The target is an Rrf2 family transcriptional regulator from Chitinophagaceae.

Target sequence: MFFSKSFGYALRGILYIAACREQQAFVQTDSLAAELGVPRHFLGKVLKTLSRQGFLHSSKGQRGGFSVPPSVLERPLIELLAATDGLAIFHTCVLRLRSCDSKQPCPLHPHFSQVQEHIRAILTNNSIGSFLEPDKASLLRSLTVDEIVE

Starting minibinder sequence: DDESEEEARRIMSVLSELLRLMKELEGDGENPEEYFELFILLRRGMDIYEEIEDPELKRQFREVLEEALERLAKTDSEKFKIALIFFIIFYN

A model of the two together, with the target as the first chain:
Amino acid sequence: MFFSKSFGYALRGILYIAACREQQAFVQTDSLAAELGVPRHFLGKVLKTLSRQGFLHSSKGQRGGFSVPPSVLERPLIELLAATDGLAIFHTCVLRLRSCDSKQPCPLHPHFSQVQEHIRAILTNNSIGSFLEPDKASLLRSLTVDEIVE
Amino acid sequence: DDESEEEARRIMSVLSELLRLMKELEGDGENPEEYFELFILLRRGMDIYEEIEDPELKRQFREVLEEALERLAKTDSEKFKIALIFFIIFYN
């Protein structure tokens, strides 16, 4: 689509681990993979990358796993995108159709650029942790599962 | 001809859904689901747009797509931000 699956899993993973902080100091890869419904092998690679880049703290041992440092929740979402995907996506079509790119311009290209800038601004001006706030978390839960809430 | 009529009906169906969603987003359409549906329909609409051969229908379809993209570029709705994050997480 627009961003990699790594970005999606990184964001879901961080938000889930942070939301569990009352119950678990660290979340194991197996538990997270089960919760997210994603392949353990792929998730393990994502979490390792995030840990090396300072988005996660890892701990060894049977009760180990990953935690989210509080300072990470204050970082803008665009930094997480940079870590998983890089930022080259903002020099291409963000709402990309299979046949639409900068080398085959269509009448819609200027409108893509405006949406691209708007999305970049959202990722720059909103922190990773802002989506744990009660009103935003409630809205995210209303979109998860196969049932429409409210 | 029959093929042209069938294609026009499919195109008009997508166009009608886009117009419906944009109208809902103007009123009390505060649900992030409506923005999410708009993202999905825009993806479909751009694929369909390239296949339209009738110049007048192509122009009409393009104008609706331009309006939808312009609204996405200008909206600062909190619900739009949530729908975007949901789209990144589940449907990227």
């Amino acid at each position: 689509m627009f961003f990699s699956k790594s970005f999606g899993y990184a964001l879901r993973g961080i938000l889930y681990i942070a939301a569990c902080r009352e119950q678990q100091a660290f979340v194991q890869t197996d538990s997270l993979a089960a919760e997210l419904g994603v392949p353990r092998h792929f998730l393990g690679k994502v979490l390792k990358t995030l840990s090396r880049q300072g988005f996660l703290h890892s701990s060894k041992g049977q009760r180990g796993g990953f935690s989210v440092p509080p300072s990470v929740l204050e970082r803008p979402l665009i930094e997480l995108l940079a870590a998983t995907d890089g930022l080259a996506i903002f020099h291409t079509c963000v709402l990309r159709l299979r046949s639409c790119d900068s080398k085959q311009p269509c009448p819609l290209h200027p409108h893509f650029s405006q949406v691209q800038e708007h999305i970049r601004a959202i990722l720059t001006n909103n922190s990773i942790g802002s989506f744990l706030e009660p009103d935003k978390a409630s809205l995210l839960r209303s979109l998860t599962v196969d049932e429409i809430v409210e | 001809d029959d093929e042209s009529e069938e294609e026009a009906r499919r195109i008009m169906s997508v166009l009608s859904e886009l117009l419906r969603l944009m109208k809902e987003l103007e009123g009390d359409g505060e649900n992030p689901e409506e923005y999410f549906e708009l993202f999905i329909l825009l993806r479909r609409g751009m694929d369909i747009y390239e296949e339209i051969e009738d110049p007048e229908l192509k122009r009409q379809f393009r104008e609706v797509l331009e309006e939808a993209l312009e609204r996405l570029a200008k909206t600062d709705s909190e619900k739009f931000k949530i729908a975007l994050i949901f789209f990144i997480i589940f449907y990227n």

Every structure and outcome here is a computed prediction, not a laboratory measurement.

The first design changes the binder's Leu42 to Gln, Glu66 to Gln and Phe87 to Tyr, and ranks lower than the start, which remains the incumbent. Position 42 never settles against the target, and position 66 keeps touching target His111. Phe87 rests on target Met1, whereas Tyr87 only grazes Phe2, a possible source of the decline.

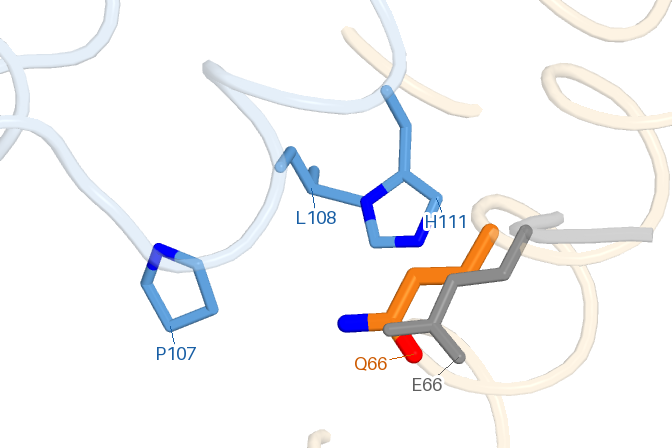
Glu66 to Gln, with the old side chain gray, the new one orange, and target Pro107, Leu108 and His111 blue. In every panel, a dashed line is a polar contact in that particular model; the text goes by what most predictions agree on, which may be fewer bonds.

Mutating Leu21 to Val, Tyr49 to Trp and Arg62 to Glu is predicted to stabilize the complex, and all three carry forward. Tyr49 meets only target Leu108, while the larger Trp also reaches Leu97, Cys106 and Pro107. Binder Glu50 gains hydrogen bonds to the backbone of target Arg98 and Ser99. Position 62 keeps target Pro107 and position 21 lies outside the interface, so Trp is the likeliest contributor, though it is not tested alone.

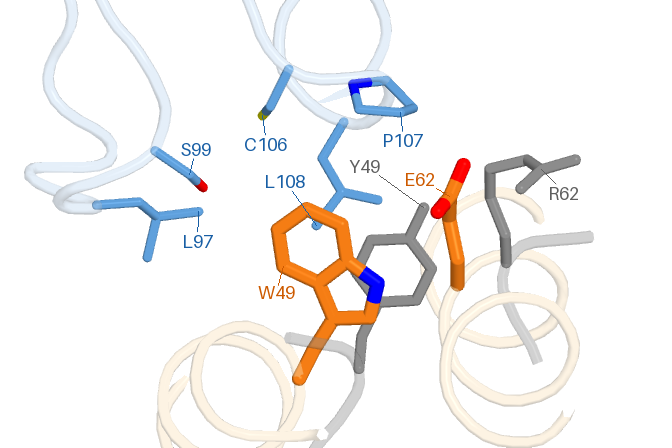
Tyr49 to Trp and Arg62 to Glu, with target Leu97, Cys106, Pro107 and Leu108.

With Leu69 to Ile, Glu78 to Trp and Phe90 to Thr, the design ranks far lower. In the incumbent, Leu69 touches target His111 and Val115, Glu78 forms a salt bridge with target Lys136, and Phe90 lies against target Arg12. The mutant cannot be placed reliably, so which change matters is unknown.

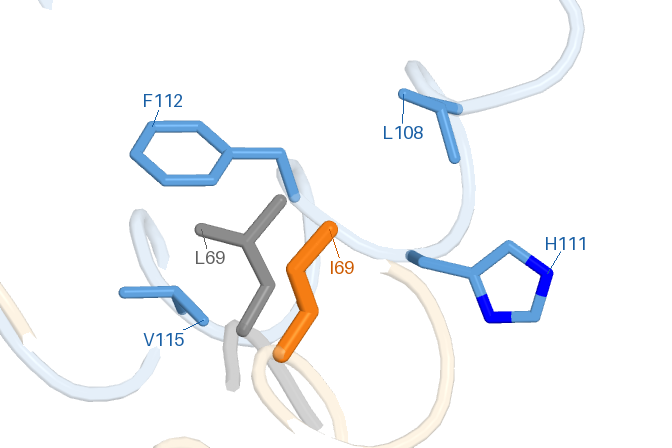
Leu69 to Ile, near target His111, Phe112 and Val115.

Changing Ile82 to Tyr and Ile88 to Tyr is predicted to destabilize the complex greatly. Ile82 nestles among target Phe131, Lys136, Leu139 and Leu140, and Ile88 meets target Phe3 and Phe7. Bulky rings with polar tips may fit these largely hydrophobic sites poorly, but no dependable structure emerges to confirm this.

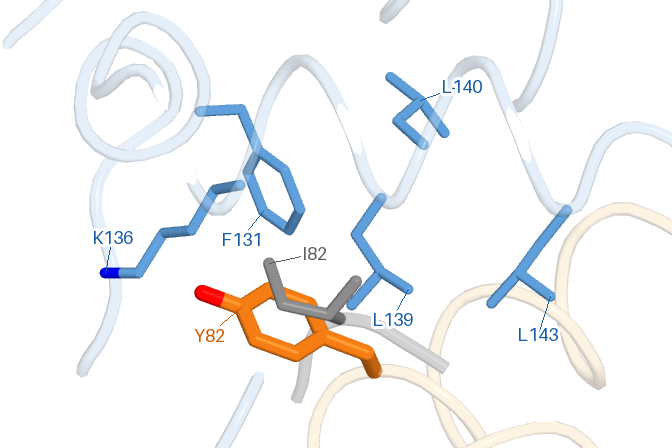
Ile82 to Tyr, among target Phe131, Lys136, Leu139 and Leu140.

Next come Ala73 to Phe and Phe90 to Leu, which together rank far lower. Position 73 keeps target Gln114 but loses Val115 and a backbone hydrogen bond to His118, suggesting that a ring cannot sit as close as alanine. Position 90 also leaves target Arg12 for Leu140, Leu143 and Thr144.

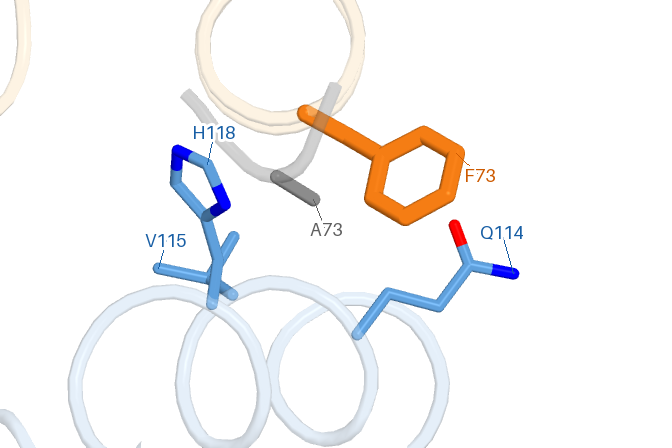
Ala73 to Phe, beside target Gln114, Val115 and His118.

A design combining Glu66 to Ile and Phe80 to Lys ranks lower. Ile66 keeps target His111 and adds Leu108. Phe80 spans target His118 and Ile122, whereas Lys80 hydrogen bonds to the histidine and leaves the isoleucine. The lost aromatic packing may outweigh the new bond.

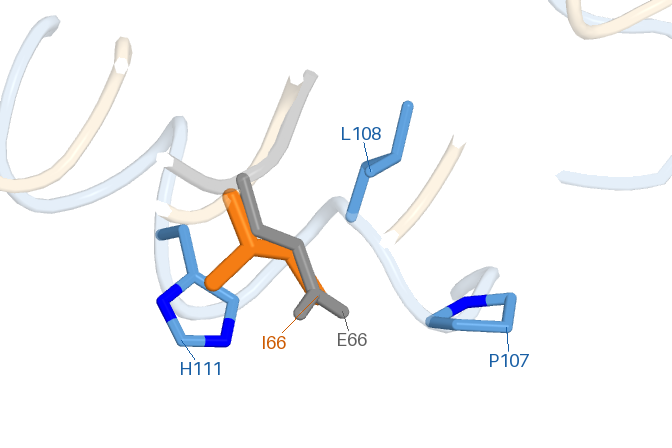
Glu66 to Ile, with target Pro107, Leu108 and His111.

Together, Glu66 to Arg and Ala73 to Gln are predicted to destabilize the complex. Arg66 still touches target His111. Gln73 gains a hydrogen bond to target Gln114 but, like Phe before it, gives up Val115 and the backbone bond to His118, again hinting at limited room.

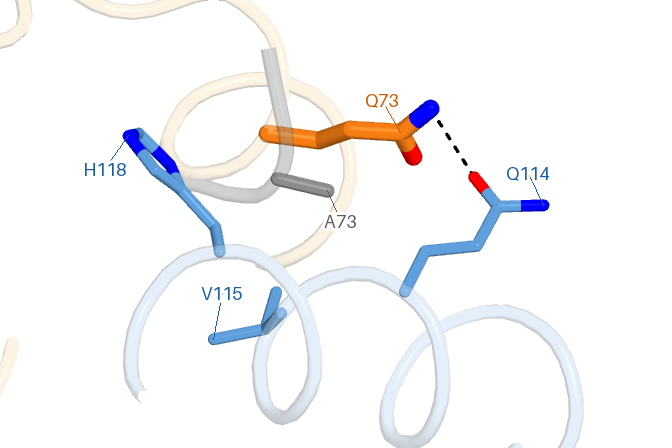
Ala73 to Gln, beside target Gln114, Val115 and His118.

Pairing Leu65 to Phe with Phe80 to Lys gives a design that ranks far lower. Leu65 normally meets target Leu108, and Phe80 covers target His118 and Ile122. Crowding at one site could compound lost packing at the other, but the mutant's placement is too uncertain to tell.

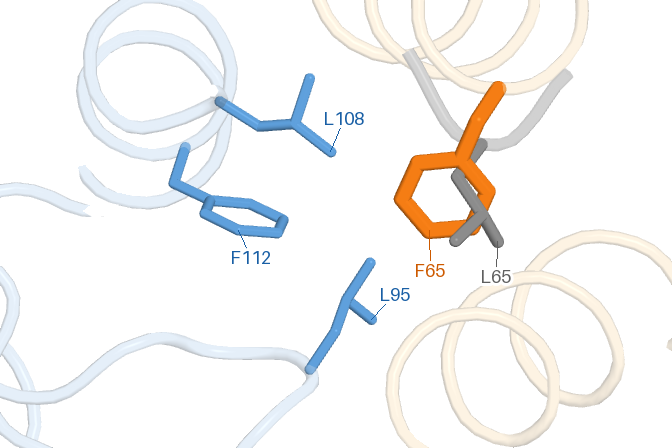
Leu65 to Phe, near target Leu95, Leu108 and Phe112.

The design carrying Leu69 to Tyr, Leu72 to Ile and Lys81 to Glu ranks lower. Tyr69 adds target Leu95, Ile72 preserves its predecessor's contacts, and Glu81 adds a hydrogen bond to target Asn126. Losses elsewhere may offset these gains: binder Glu78 loses its salt bridge to target Lys136, and binder Glu50 its bond to target Ser99.

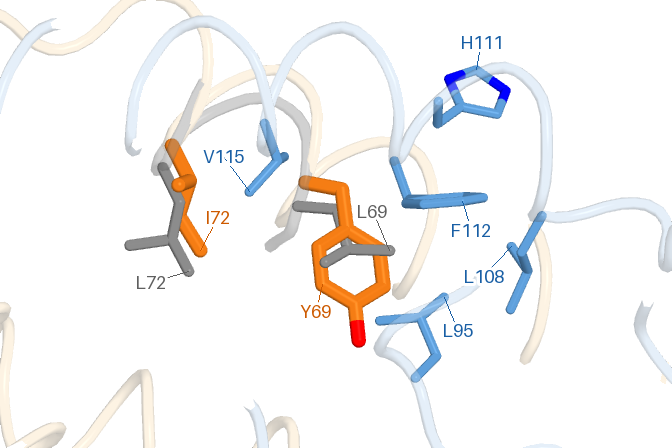
Leu69 to Tyr and Leu72 to Ile, with target Leu95, His111 and Val115.

With Glu66 to Ile and Asn92 to Gln, the design ranks higher and becomes the incumbent. Ile66 offers target His111 a nonpolar neighbor in place of an acidic one. Asn92 hydrogen bonds to the backbone of target Phe3 and Ser4, while the longer Gln instead touches Met1 and Lys5. Ile66 also appears in an earlier, lower-ranked design, and neither mutation can be credited separately.

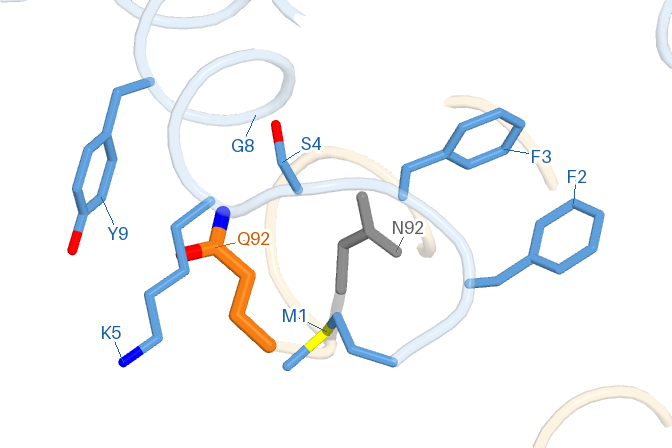
Asn92 to Gln, alongside target Met1, Phe3, Ser4 and Lys5.

Mutating Arg44 to Ile and Phe80 to Thr is predicted to destabilize the complex greatly. Position 44 stays clear of the interface. Thr80 retains target His118 and Ile122 and hydrogen bonds to the histidine, but presumably covers them less fully than a phenyl ring. Binder Pro32 also loses target Leu139 and Leu143.

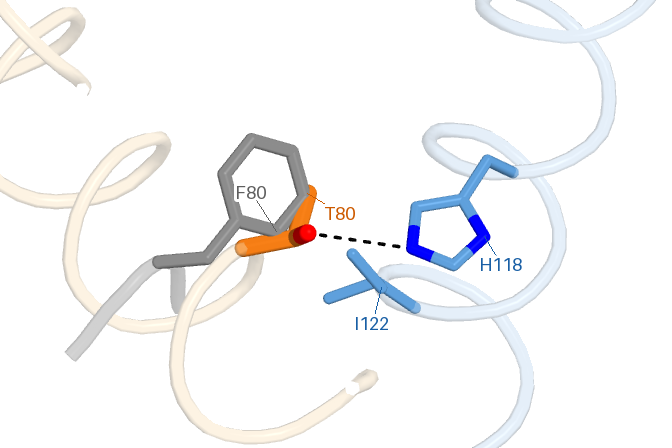
Phe80 to Thr, with target His118 and Ile122.

Combining Met46 to Phe, Glu50 to Ala and Glu70 to Arg leaves the ranking about level, so the incumbent stays. Position 46 trades target Leu95 for Val94, and Arg70 keeps target His111. Ala50 touches target Leu95 but cannot make glutamate's hydrogen bonds to the Arg98 and Ser99 backbone. Those bonds may be dispensable, or the other mutations may compensate.

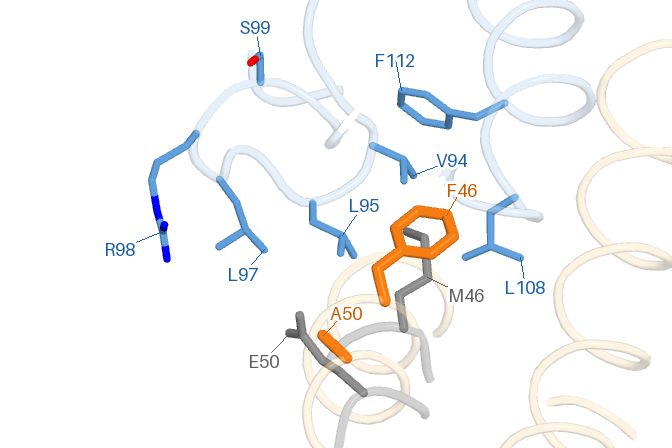
Met46 to Phe and Glu50 to Ala, with target Val94, Leu95, Arg98 and Ser99.

A design with Ala73 to Pro, Phe80 to Leu and Ile88 to Lys ranks far lower. No trustworthy arrangement emerges, leaving only chemical inference. Proline can distort the helix facing target Gln114 and Val115, leucine removes the ring beside target His118, and lysine brings a charge toward target Phe3 and Phe7.

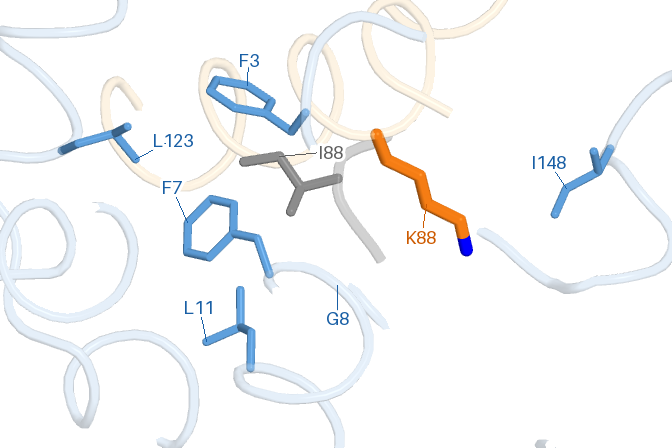
Ile88 to Lys, overlaid on the earlier design's pose, with target Phe3, Phe7 and Leu11.

The single mutation Ile89 to Met is predicted to stabilize the complex and joins the incumbent. Both side chains touch target Leu11 and Arg12. Binder Gln92 gains target Ser4, while binder Ile85 and Phe86 lose target Leu11 and Ile148, respectively. These contacts do not clearly explain the gain, though flexible, unbranched methionine may fit the surface more comfortably.

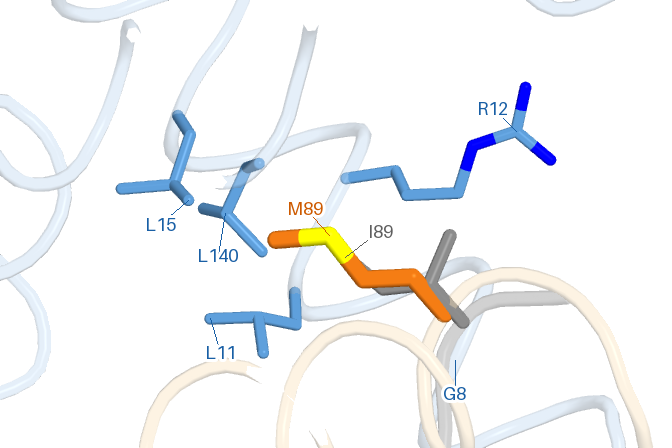
Ile89 to Met, near target Leu11, Arg12 and Leu15.

On its own, Phe80 to Lys ranks far lower. Lysine again hydrogen bonds to target His118 and loses Ile122, and new contacts from binder Lys81 to target Asn126 and Phe131 do not rescue the design. Here the decline belongs to position 80 alone, supporting the inference that its aromatic surface is worth more than a polar bond.

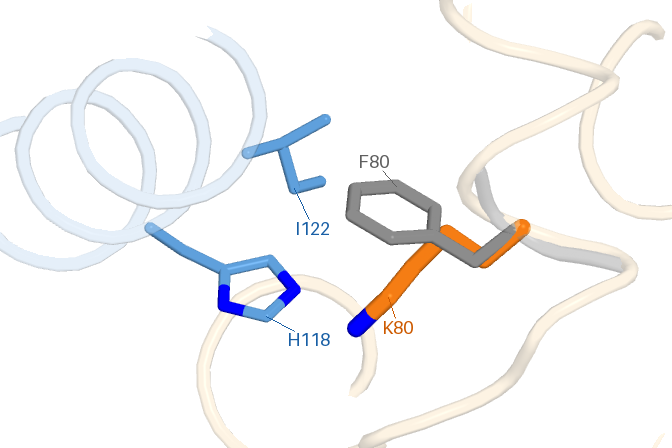
Phe80 to Lys, with target His118 and Ile122.

Changing Lys81 to Ser is predicted to destabilize the complex greatly. Lys81 leans on target Ile122, which serine scarcely reaches, and binder Ile85 loses target Leu140. Lysine's long carbon chain probably supplies useful packing, a role easily overlooked in a charged residue.

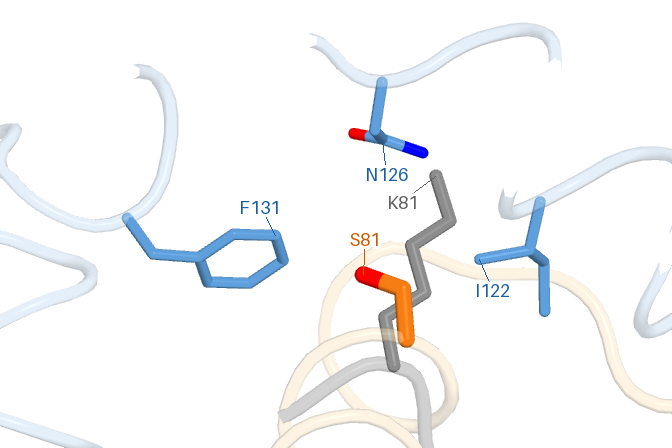
Lys81 to Ser, near target Ile122, Asn126 and Phe131.

The best design carries Leu21 to Val, Tyr49 to Trp, Arg62 to Glu, Glu66 to Ile, Ile89 to Met and Asn92 to Gln. It ranks far higher than the start, and its interface is predicted with confidence.

Final sequence: DDESEEEARRIMSVLSELLRVMKELEGDGENPEEYFELFILLRRGMDIWEEIEDPELKRQFEEVLIEALERLAKTDSEKFKIALIFFIMFYQ

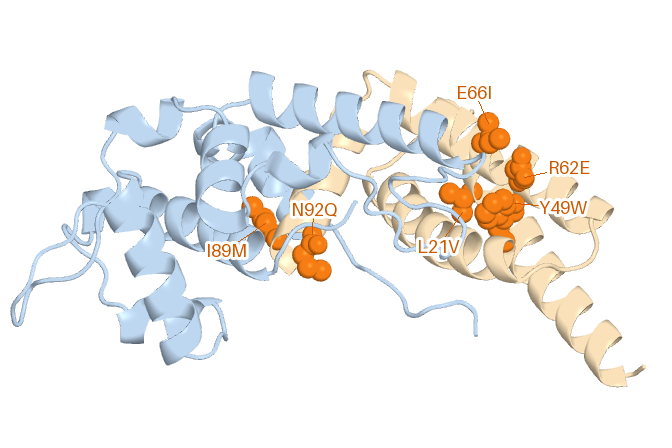
The final complex, with the target pale blue, the binder pale orange, and side chains that differ from the start as orange spheres.

Against this target, the predictions favor a broad, mostly hydrophobic interface. The clearest evidence comes from the binder's fourth helix: aromatic Phe80 against target His118 and Ile122, long-chained Lys81 against target Ile122, and flexible Met89 against target Leu11 and Arg12.

Combined mutations more tentatively support a large aromatic at binder position 49, reaching target Leu97 and Cys106 through Leu108, and a small residue at binder position 73, beside target Val115. They also favor keeping the binder's aliphatic Leu65, Leu69, Ile82 and Ile88, its Glu78 and Phe90, and the pairing of Ile66 with Gln92.

The predictions disfavor polar replacements for binder Phe80, a short side chain at 81, added bulk at 73, 82 or 88, and charge at 88. An extra hydrogen bond does not appear to repay lost packing on this surface.